# Shaping a minibinder against a bacterial DUF86 protein

The starting design was an 82-residue helical minibinder that laid its first and third helices against a largely helical target, a bacterial DUF86 domain-containing protein.

Target sequence: MNIKLVGSYYTKIVKSLKYLNYTYQRVLQLPVDPTQMSDPEKEVWDGFVTRFARSSDLFLSKFVKAYVRADDPAFDGSFRDHLNRAEKLRLIDSVDPWLEIRELRNVLVHEYSDSDLKNIFEKMIRYTPMVLDLEKRLAHASQGF

Starting binder: MSFASILRSFRRFSARVDDDDDDDDDDDEKREKLVEEALSIKSSIVSFLENNGGSESEEVLLLALEMLDALFDFLLDVAESR

Modelled complex:
Amino acid sequence: MNIKLVGSYYTKIVKSLKYLNYTYQRVLQLPVDPTQMSDPEKEVWDGFVTRFARSSDLFLSKFVKAYVRADDPAFDGSFRDHLNRAEKLRLIDSVDPWLEIRELRNVLVHEYSDSDLKNIFEKMIRYTPMVLDLEKRLAHASQGF
Amino acid sequence: MSFASILRSFRRFSARVDDDDDDDDDDDEKREKLVEEALSIKSSIVSFLENNGGSESEEVLLLALEMLDALFDFLLDVAESR
Repeated sequence: MNIKLVGSYYTKIVKSLKYLNYTYQRVLQLPVDPTQMSDPEKEVWDGFVTRFARSSDLFLSKFVKAYVRADDPAFDGSFRDHLNRAEKLRLIDSVDPWLEIRELRNVLVHEYSDSDLKNIFEKMIRYTPMVLDLEKRLAHASQGF
Repeated sequence: MSFASILRSFRRFSARVDDDDDDDDDDDEKREKLVEEALSIKSSIVSFLENNGGSESEEVLLLALEMLDALFDFLLDVAESR
């Protein structure tokens, strides 16, 4: 993968982060417990969850992979191997929060119970500032596009 | 198909695209299945909007359009990878 691909993913991430920030500001004003949500409030949360997943996936699955392979074209490894390399390259400060973010996205694909969703939503709220910070964090890595 | 169900299908599709990733593996069969799934989700969104678009909230309509935009991005990426 080359440096043009890194820039392309940066552009897509920035666009996705605008949508995420829009719904983030709205869910901060809403109940986090699904049993206390009205139907319109659930719609806002569905939008937030979808945008959180898209923003984190664009970074974790596309940008990180392209960035690591632009630095080392021979690099081959697992998802975790790519994150470990991104940490060594100082693209991220720590691997563990990003692994938890990927796990949060995976949980929603499997349709867990409402009792689990409150905790998941609380964690997503807590992690969203770190995801939104990607615009600033990745700006230097995407220079030259 | 309900809008919530469409959203779940879109999230599962997006996760599969990310897991099928852009490794040097050129599995045409996997790519074709993902394209078929993208087109199926697109059709579901269009059908939902045709049947319900006049009665839906602005939030639902915006999210439907965002999903369509993401599906087009995927389809264009596939077309350009040839």

On binder helix 1, Leu7, Phe10 and Arg11 gathered around the target's Thr50, and Arg8 paired with its Glu111. On helix 3, Leu63 rested against target Gly47 and Thr50, while Glu59, Glu66, Asp69, Asp73 and Asp77 formed salt bridges with the target's lysines and arginines. All structures and binding outcomes here came from computation, and none was measured.

## 1. p.Asp21Pro + p.Leu63Ala

Engineered into the starting design, this pair greatly loosened predicted binding. The binder's loop residue Asp21 had only brushed target Lys62 and Lys65, whereas Leu63 had lain against Gly47 and Thr50. The variant had no reliable pose. Proline restricts a backbone and alanine removes most of leucine's packing surface, so either could have been responsible. Both were dropped.

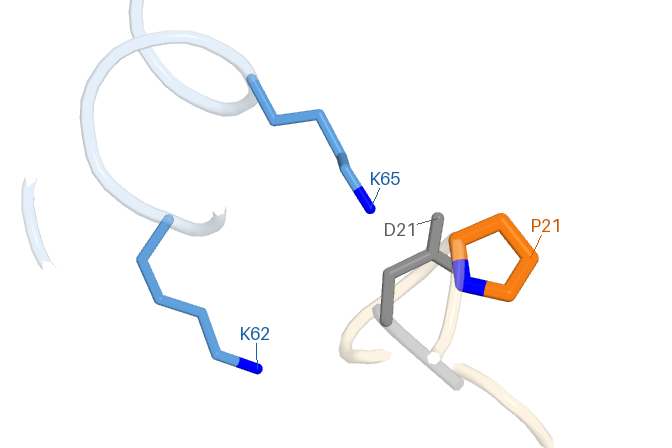
The p.Asp21Pro substitution near target Lys62 and Lys65, with the old side chain gray, the new one orange and target residues blue. The close-ups each come from a single predicted structure, whose polar contacts are dashed; the discussion ignores those that don't recur across predictions.

## 2. p.Phe10Leu

Introducing p.Phe10Leu gave no real shift in predicted binding. The phenylalanine ring on helix 1 had leaned on target Thr50, and the smaller leucine made no consistent contact, suggesting that this packing contributed little. The starting design remained the running best.

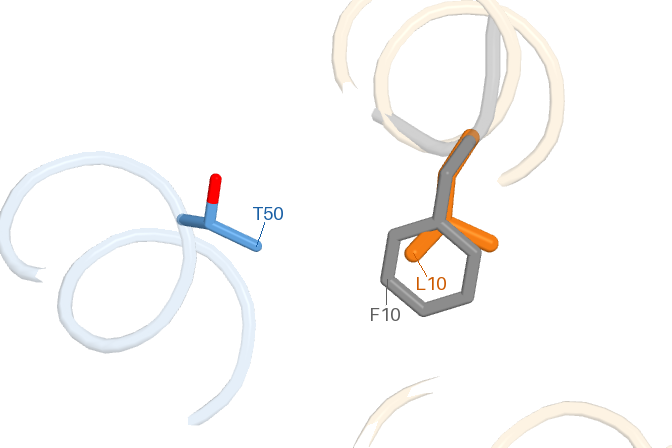
The p.Phe10Leu substitution beside target Thr50.

## 3. p.Glu59Leu

The p.Glu59Leu variant looked like a large step backward in the model. Glu59 on helix 3 had bridged to target Arg26 and Arg51 and touched Val44. With leucine, the binder could not be placed with confidence. Removing a negative charge from beside these arginines was the likely cost, and Glu59 stayed.

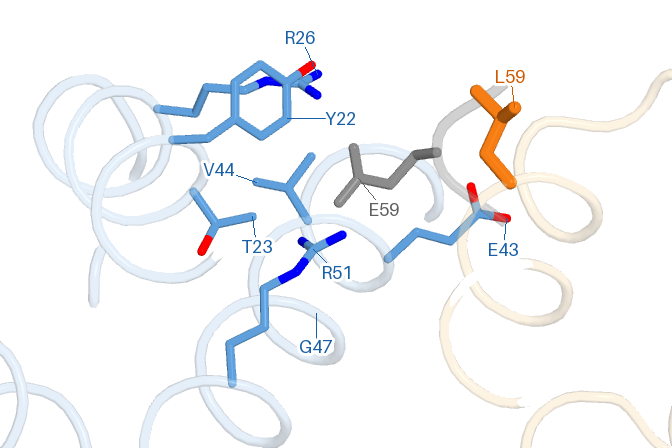
The p.Glu59Leu substitution, laid onto the earlier pose, near target Arg26, Val44 and Arg51.

## 4. p.Leu62Val

In the running best, p.Leu62Val preserved predicted binding. Leu62 on helix 3 had grazed target Tyr22 and Arg51. Valine instead packed against Tyr19, while the binder's neighboring Leu63 lost touch with Thr50. These small changes may have offset each other, and valine was not adopted.

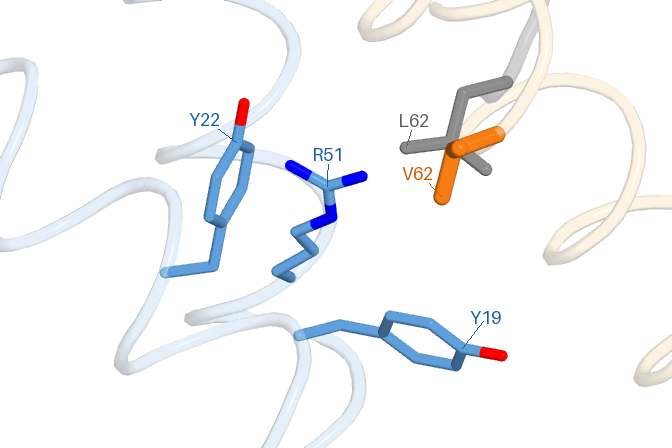
The p.Leu62Val substitution near target Tyr19, Tyr22 and Arg51.

## 5. p.Ser57Val

Introducing p.Ser57Val brought a steep decline in predicted binding. Ser57, in the loop before helix 3, had hydrogen-bonded to target Glu43. Valine has no hydroxyl to offer a carboxylate, and its branched shape may also have disturbed the loop. No dependable pose emerged to separate these explanations, and serine was retained.

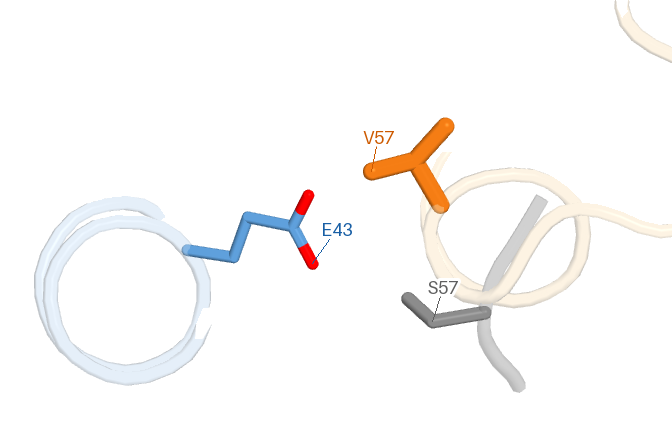
The p.Ser57Val substitution, laid onto the earlier pose, beside target Glu43.

## 6. p.Ala4Arg

The p.Ala4Arg variant looked like an improvement in the prediction. Alanine, near the start of helix 1, had made no lasting contact. Arginine reached target Asp46 and formed a salt bridge, which apparently outweighed the loss of the one between binder Asp77 and target Lys12. This variant became the running best.

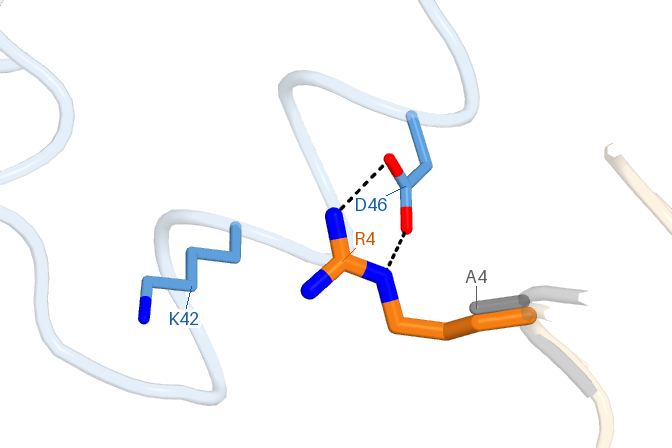
The p.Ala4Arg substitution near target Lys42 and Asp46.

## 7. p.Arg4Tyr + p.Phe10Leu

Engineered into the running best, these substitutions sharply loosened predicted binding. Tyr4 gave up the bridge to target Asp46, and Leu10 again lost Thr50. Binder Arg11 also lost a hydrogen bond to the Asp46 backbone, although the Asp77 bridge to target Lys12 returned. Because p.Phe10Leu had been harmless earlier, tyrosine was the likelier cause, but it was never tested alone. Neither was kept.

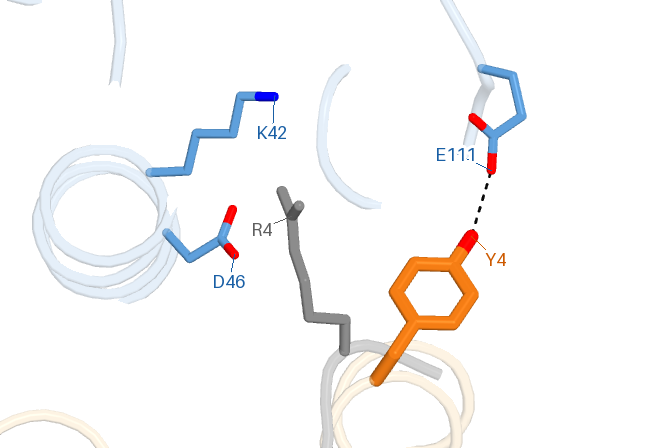
The p.Arg4Tyr substitution near target Lys42, Asp46 and Glu111.

## 8. p.Arg12Leu + p.Arg31Lys

Introducing this pair left predicted binding about where it was. On helix 1, leucine packed against target Val109, which Arg12 had only skimmed in the running best. Position 31, on helix 2, made no steady contact either way. Binder Asp77 regained target Lys12, while binder Asp18 slipped off Asp57 and Ser61. With no net benefit, both arginines stayed.

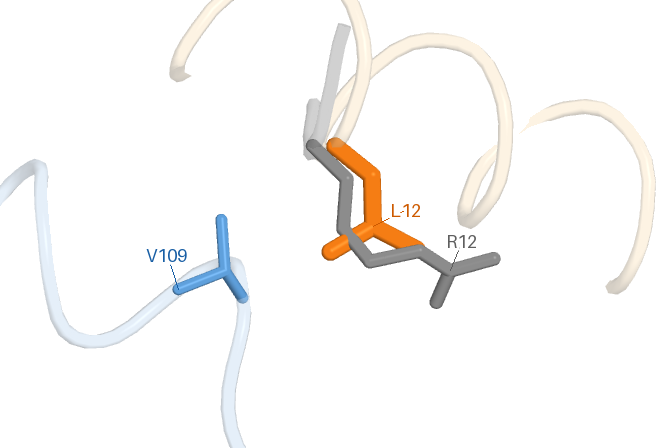
The p.Arg12Leu substitution beside target Val109.

## 9. p.Arg11Gly

The p.Arg11Gly variant looked like a step backward in the model. Arg11 had formed a salt bridge with target Asp46 and hydrogen bonds to that residue's backbone and to Thr50. Glycine merely grazed Leu108, and it also tends to destabilize helices. The restored bridge from binder Asp77 to target Lys12 evidently did not compensate, so Arg11 stayed.

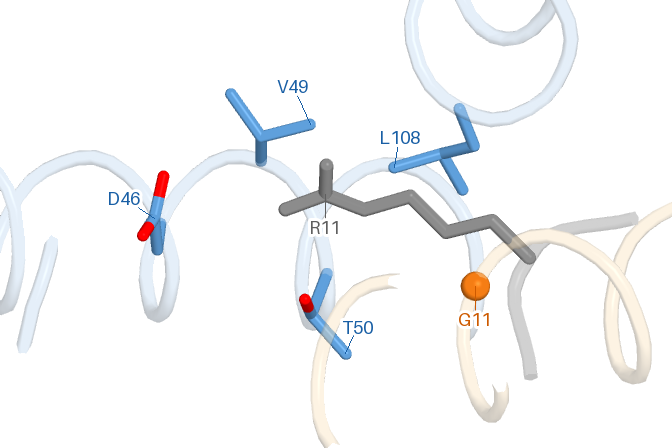
The p.Arg11Gly substitution near target Asp46, Val49, Thr50 and Leu108.

## 10. p.Arg4Gln + p.Arg12Gln

Placed in the running best, the two glutamines preserved predicted binding. Gln4 replaced the salt bridge to target Asp46 with a hydrogen bond, and Gln12 skimmed Val109 as arginine had. Binder Leu63 picked up Asp46, and binder Asp18 traded packing on Asp57 and Ser61 for Arg105. Position 4 thus seemed to need a suitable hydrogen-bond donor more than a charge. The running best was unchanged.

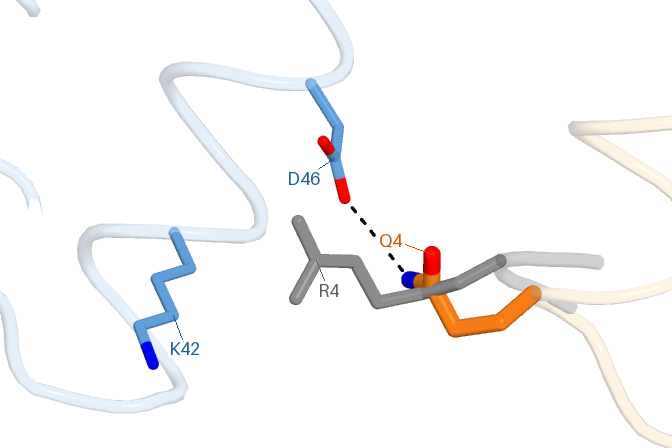
The p.Arg4Gln substitution near target Lys42 and Asp46.

## 11. p.Asp18Phe + p.Asp77Glu

Introducing this pair gave a large improvement in predicted binding. Asp18 on helix 1 had bridged to target Arg105 but sat close to the like-charged Asp57. Phenylalanine removed that repulsion and packed against Asp57, Leu58, Ser61 and Lys62, with backbone hydrogen bonds to Ser61, Arg102 and Arg105.

On helix 3, Asp77 had scarcely reached target Tyr9 and Lys62. Glutamate, one methylene longer, packed against and hydrogen-bonded to Tyr9, and bridged to Lys12 and Lys62. Elsewhere, binder Asp20 gained target Phe79 and Leu63 gained Asp46, while Asp21 lost a backbone hydrogen bond to Lys65. Both substitutions plausibly helped, though their shares could not be separated, and both entered the running best.

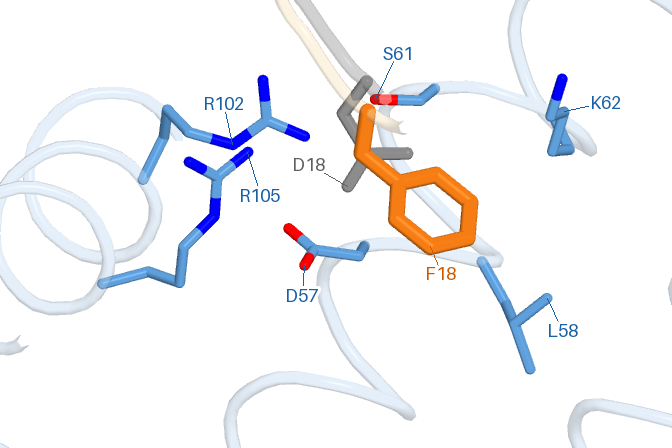
The p.Asp18Phe substitution among target Asp57, Leu58, Ser61, Lys62, Arg102 and Arg105.

## 12. p.Glu59Asp

The p.Glu59Asp variant looked like a wash in the prediction. The shorter aspartate lost contact with target Val44 but held the salt bridge to Arg26. Set beside the earlier leucine result, this suggested that charge mattered more than length here. Glu59 was retained.

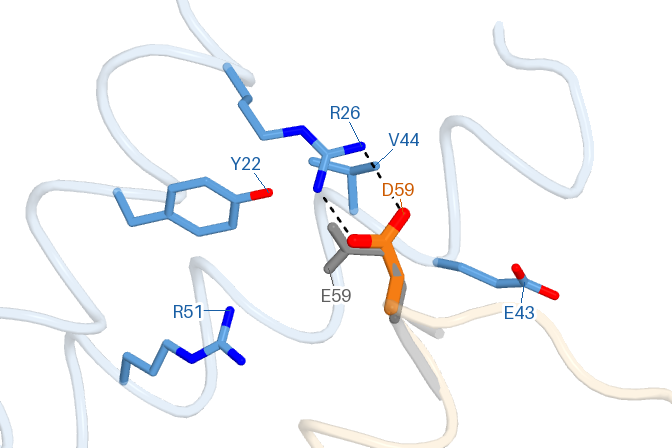
The p.Glu59Asp substitution near target Arg26, Val44 and Arg51.

## 13. p.Asp22Glu

Engineered into the running best, p.Asp22Glu preserved predicted binding. Neither acid at this loop position engaged the target consistently, so the extra length seemed to offer nothing and was not carried forward.

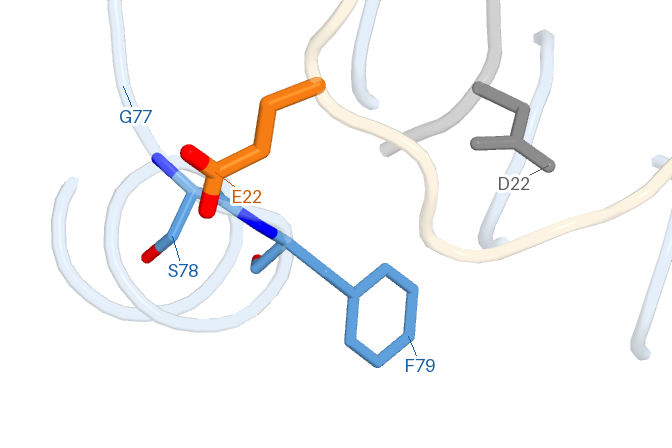
The p.Asp22Glu substitution, with the old binder laid onto the new pose, near target Gly77, Ser78 and Phe79.

## 14. p.Ala79Glu

Introducing p.Ala79Glu produced no appreciable shift in predicted binding. This position, late in helix 3, lay away from the target, and the added charge found no partner there. Alanine stayed.

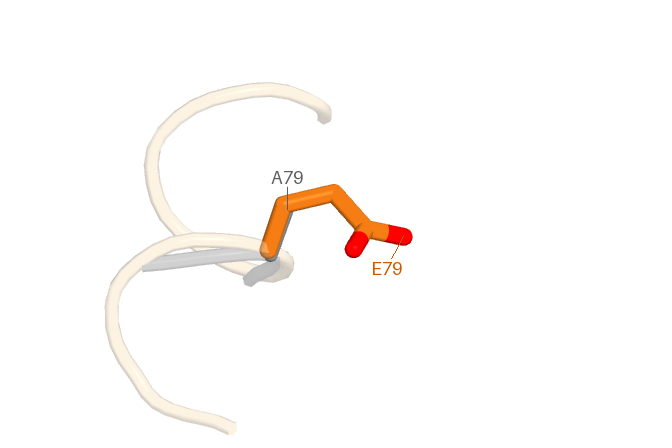
The p.Ala79Glu substitution, with no target residue close enough to draw.

## 15. p.Leu63Ile + p.Glu77Leu

This variant looked like a major step backward in the model. Leu63 had covered target Asp46, Gly47 and Thr50, but isoleucine, which branches closer to the backbone, reached only Gly47. Leu77 lost glutamate's polar contacts and just brushed Tyr9. The binder's Ser57 also lost its hydrogen bond to Glu43, and Phe18 its backbone bond to Arg102, while Arg4 came close to the like-charged target Lys42. Either substitution could have driven the decline, and neither was kept.

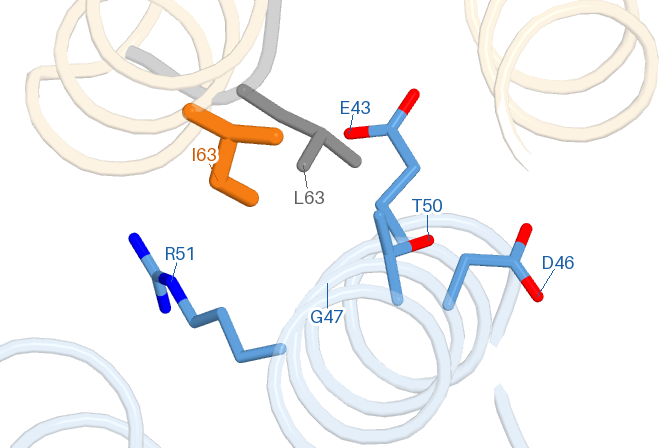
The p.Leu63Ile substitution near target Asp46, Gly47 and Thr50.

## 16. p.Asp20Glu + p.Leu63Ala

In the running best, this pair greatly loosened predicted binding. The binder's loop residue Asp20 had packed against target Phe79 and bridged to Arg102, and glutamate did neither. Ala63 abandoned leucine's patch, barely reaching Arg51. Binder Phe18 lost its backbone bond to Arg105, though Leu62 gained target Tyr22. Every replacement of Leu63 had now accompanied a large predicted loss, but always alongside another substitution. Both changes were discarded.

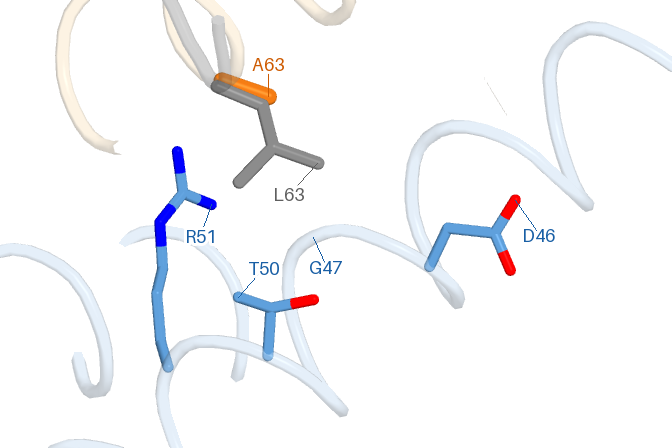
The p.Leu63Ala substitution near target Asp46, Gly47, Thr50 and Arg51.

## 17. p.Arg8Tyr

Introducing p.Arg8Tyr left predicted binding essentially unchanged. On helix 1, the salt bridge to target Glu111 gave way to ring packing against His110 and Glu111. The two kinds of contact appeared interchangeable here, and Arg8 stayed.

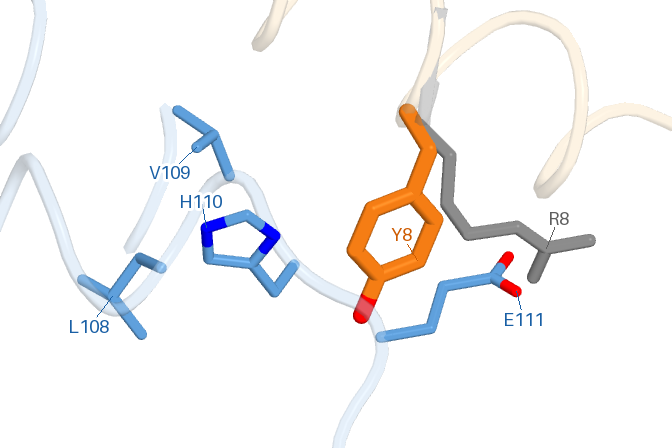
The p.Arg8Tyr substitution near target His110 and Glu111.

## 18. p.Phe18Trp + p.Asp73Tyr

This variant looked like a large step backward in the prediction. The bulkier tryptophan kept target Asp57, Ser61 and Lys62, but lost Leu58 and the backbone bonds to Arg102 and Arg105, which paired with binder Asp19 instead. On helix 3, Tyr73 gave up aspartate's bridge to target Arg54 and only grazed Lys12, while binder Ala70 also lost Arg54. Poorer fit, lost charge or both may have been responsible, and neither substitution was kept.

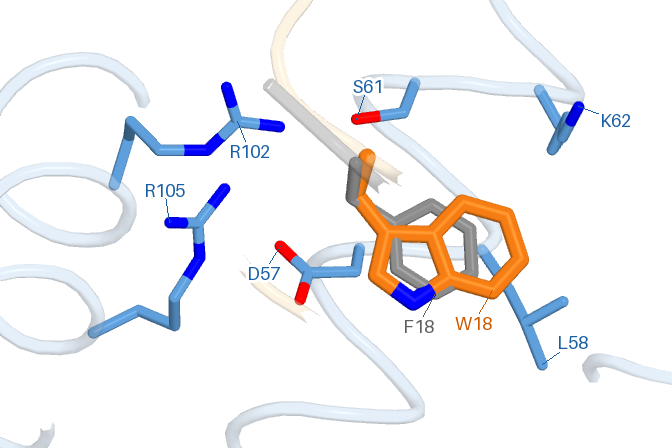
The p.Phe18Trp substitution among target Asp57, Leu58, Ser61, Lys62, Arg102 and Arg105.

## 19. p.Glu66Thr + p.Asp73Glu

Engineered into the running best, this pair loosened predicted binding. Glu66 on helix 3 had packed against target Tyr19 and bridged to Arg51. Threonine lost Tyr19 and met Arg51 with only a hydrogen bond and packing. Glu73 kept the Arg54 bridge and added contact with Lys12. The contacts pointed toward position 66 as the cause, although it was not tested alone. Both were dropped.

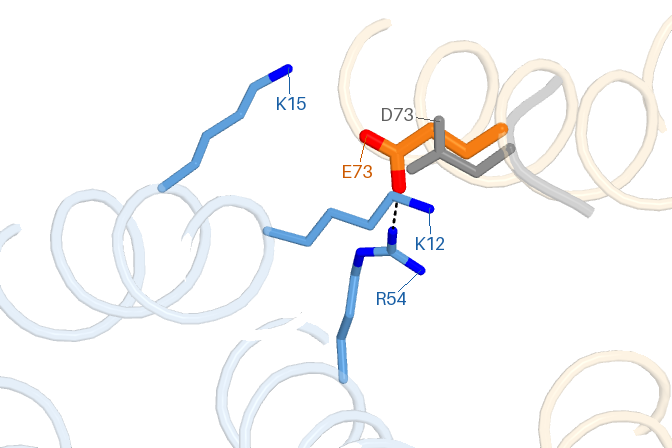
The p.Asp73Glu substitution near target Lys12, Lys15 and Arg54.

## The final design and what the target wants

The best design overall was variant 11, carrying p.Ala4Arg + p.Asp18Phe + p.Asp77Glu. Its interface was modelled with confidence, and its predicted binding was far better than that of the starting design.

Final binder: MSFRSILRSFRRFSARVFDDDDDDDDDDEKREKLVEEALSIKSSIVSFLENNGGSESEEVLLLALEMLDALFDFLLEVAESR

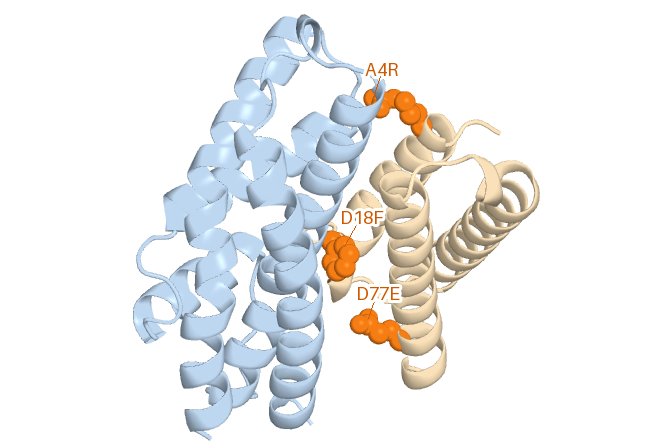
The whole final complex, with the target pale blue, the binder pale orange and side chains that differ from the start as orange spheres.

On binder helix 1, the predictions favored hydrogen-bond donors facing target Asp46: arginine at position 11, and arginine or apparently glutamine at position 4. At position 18 they favored phenylalanine over an acid beside target Asp57. In the loops, they supported keeping Ser57 for target Glu43 and, less certainly, Asp20 for Phe79 and Arg102.

Along helix 3, they favored acids facing the target's basic residues: position 59 for Arg26, 66 for Arg51, 73 for Arg54, and a glutamate at 77 for Tyr9, Lys12 and Lys62. Amid these charges, leucine at 63 appeared to suit the patch around target Gly47. Binder positions 8, 10, 12, 22, 31, 62 and 79 tolerated the changes tried.

The clearest things to avoid were leucine at 59, valine at 57 and glycine at 11, each of which lowered predicted binding on its own. On evidence from paired substitutions only, the predictions also discouraged tyrosine at 4, proline at 21, tryptophan at 18, replacing Leu63, and removing the charge at 66, 73 or 77.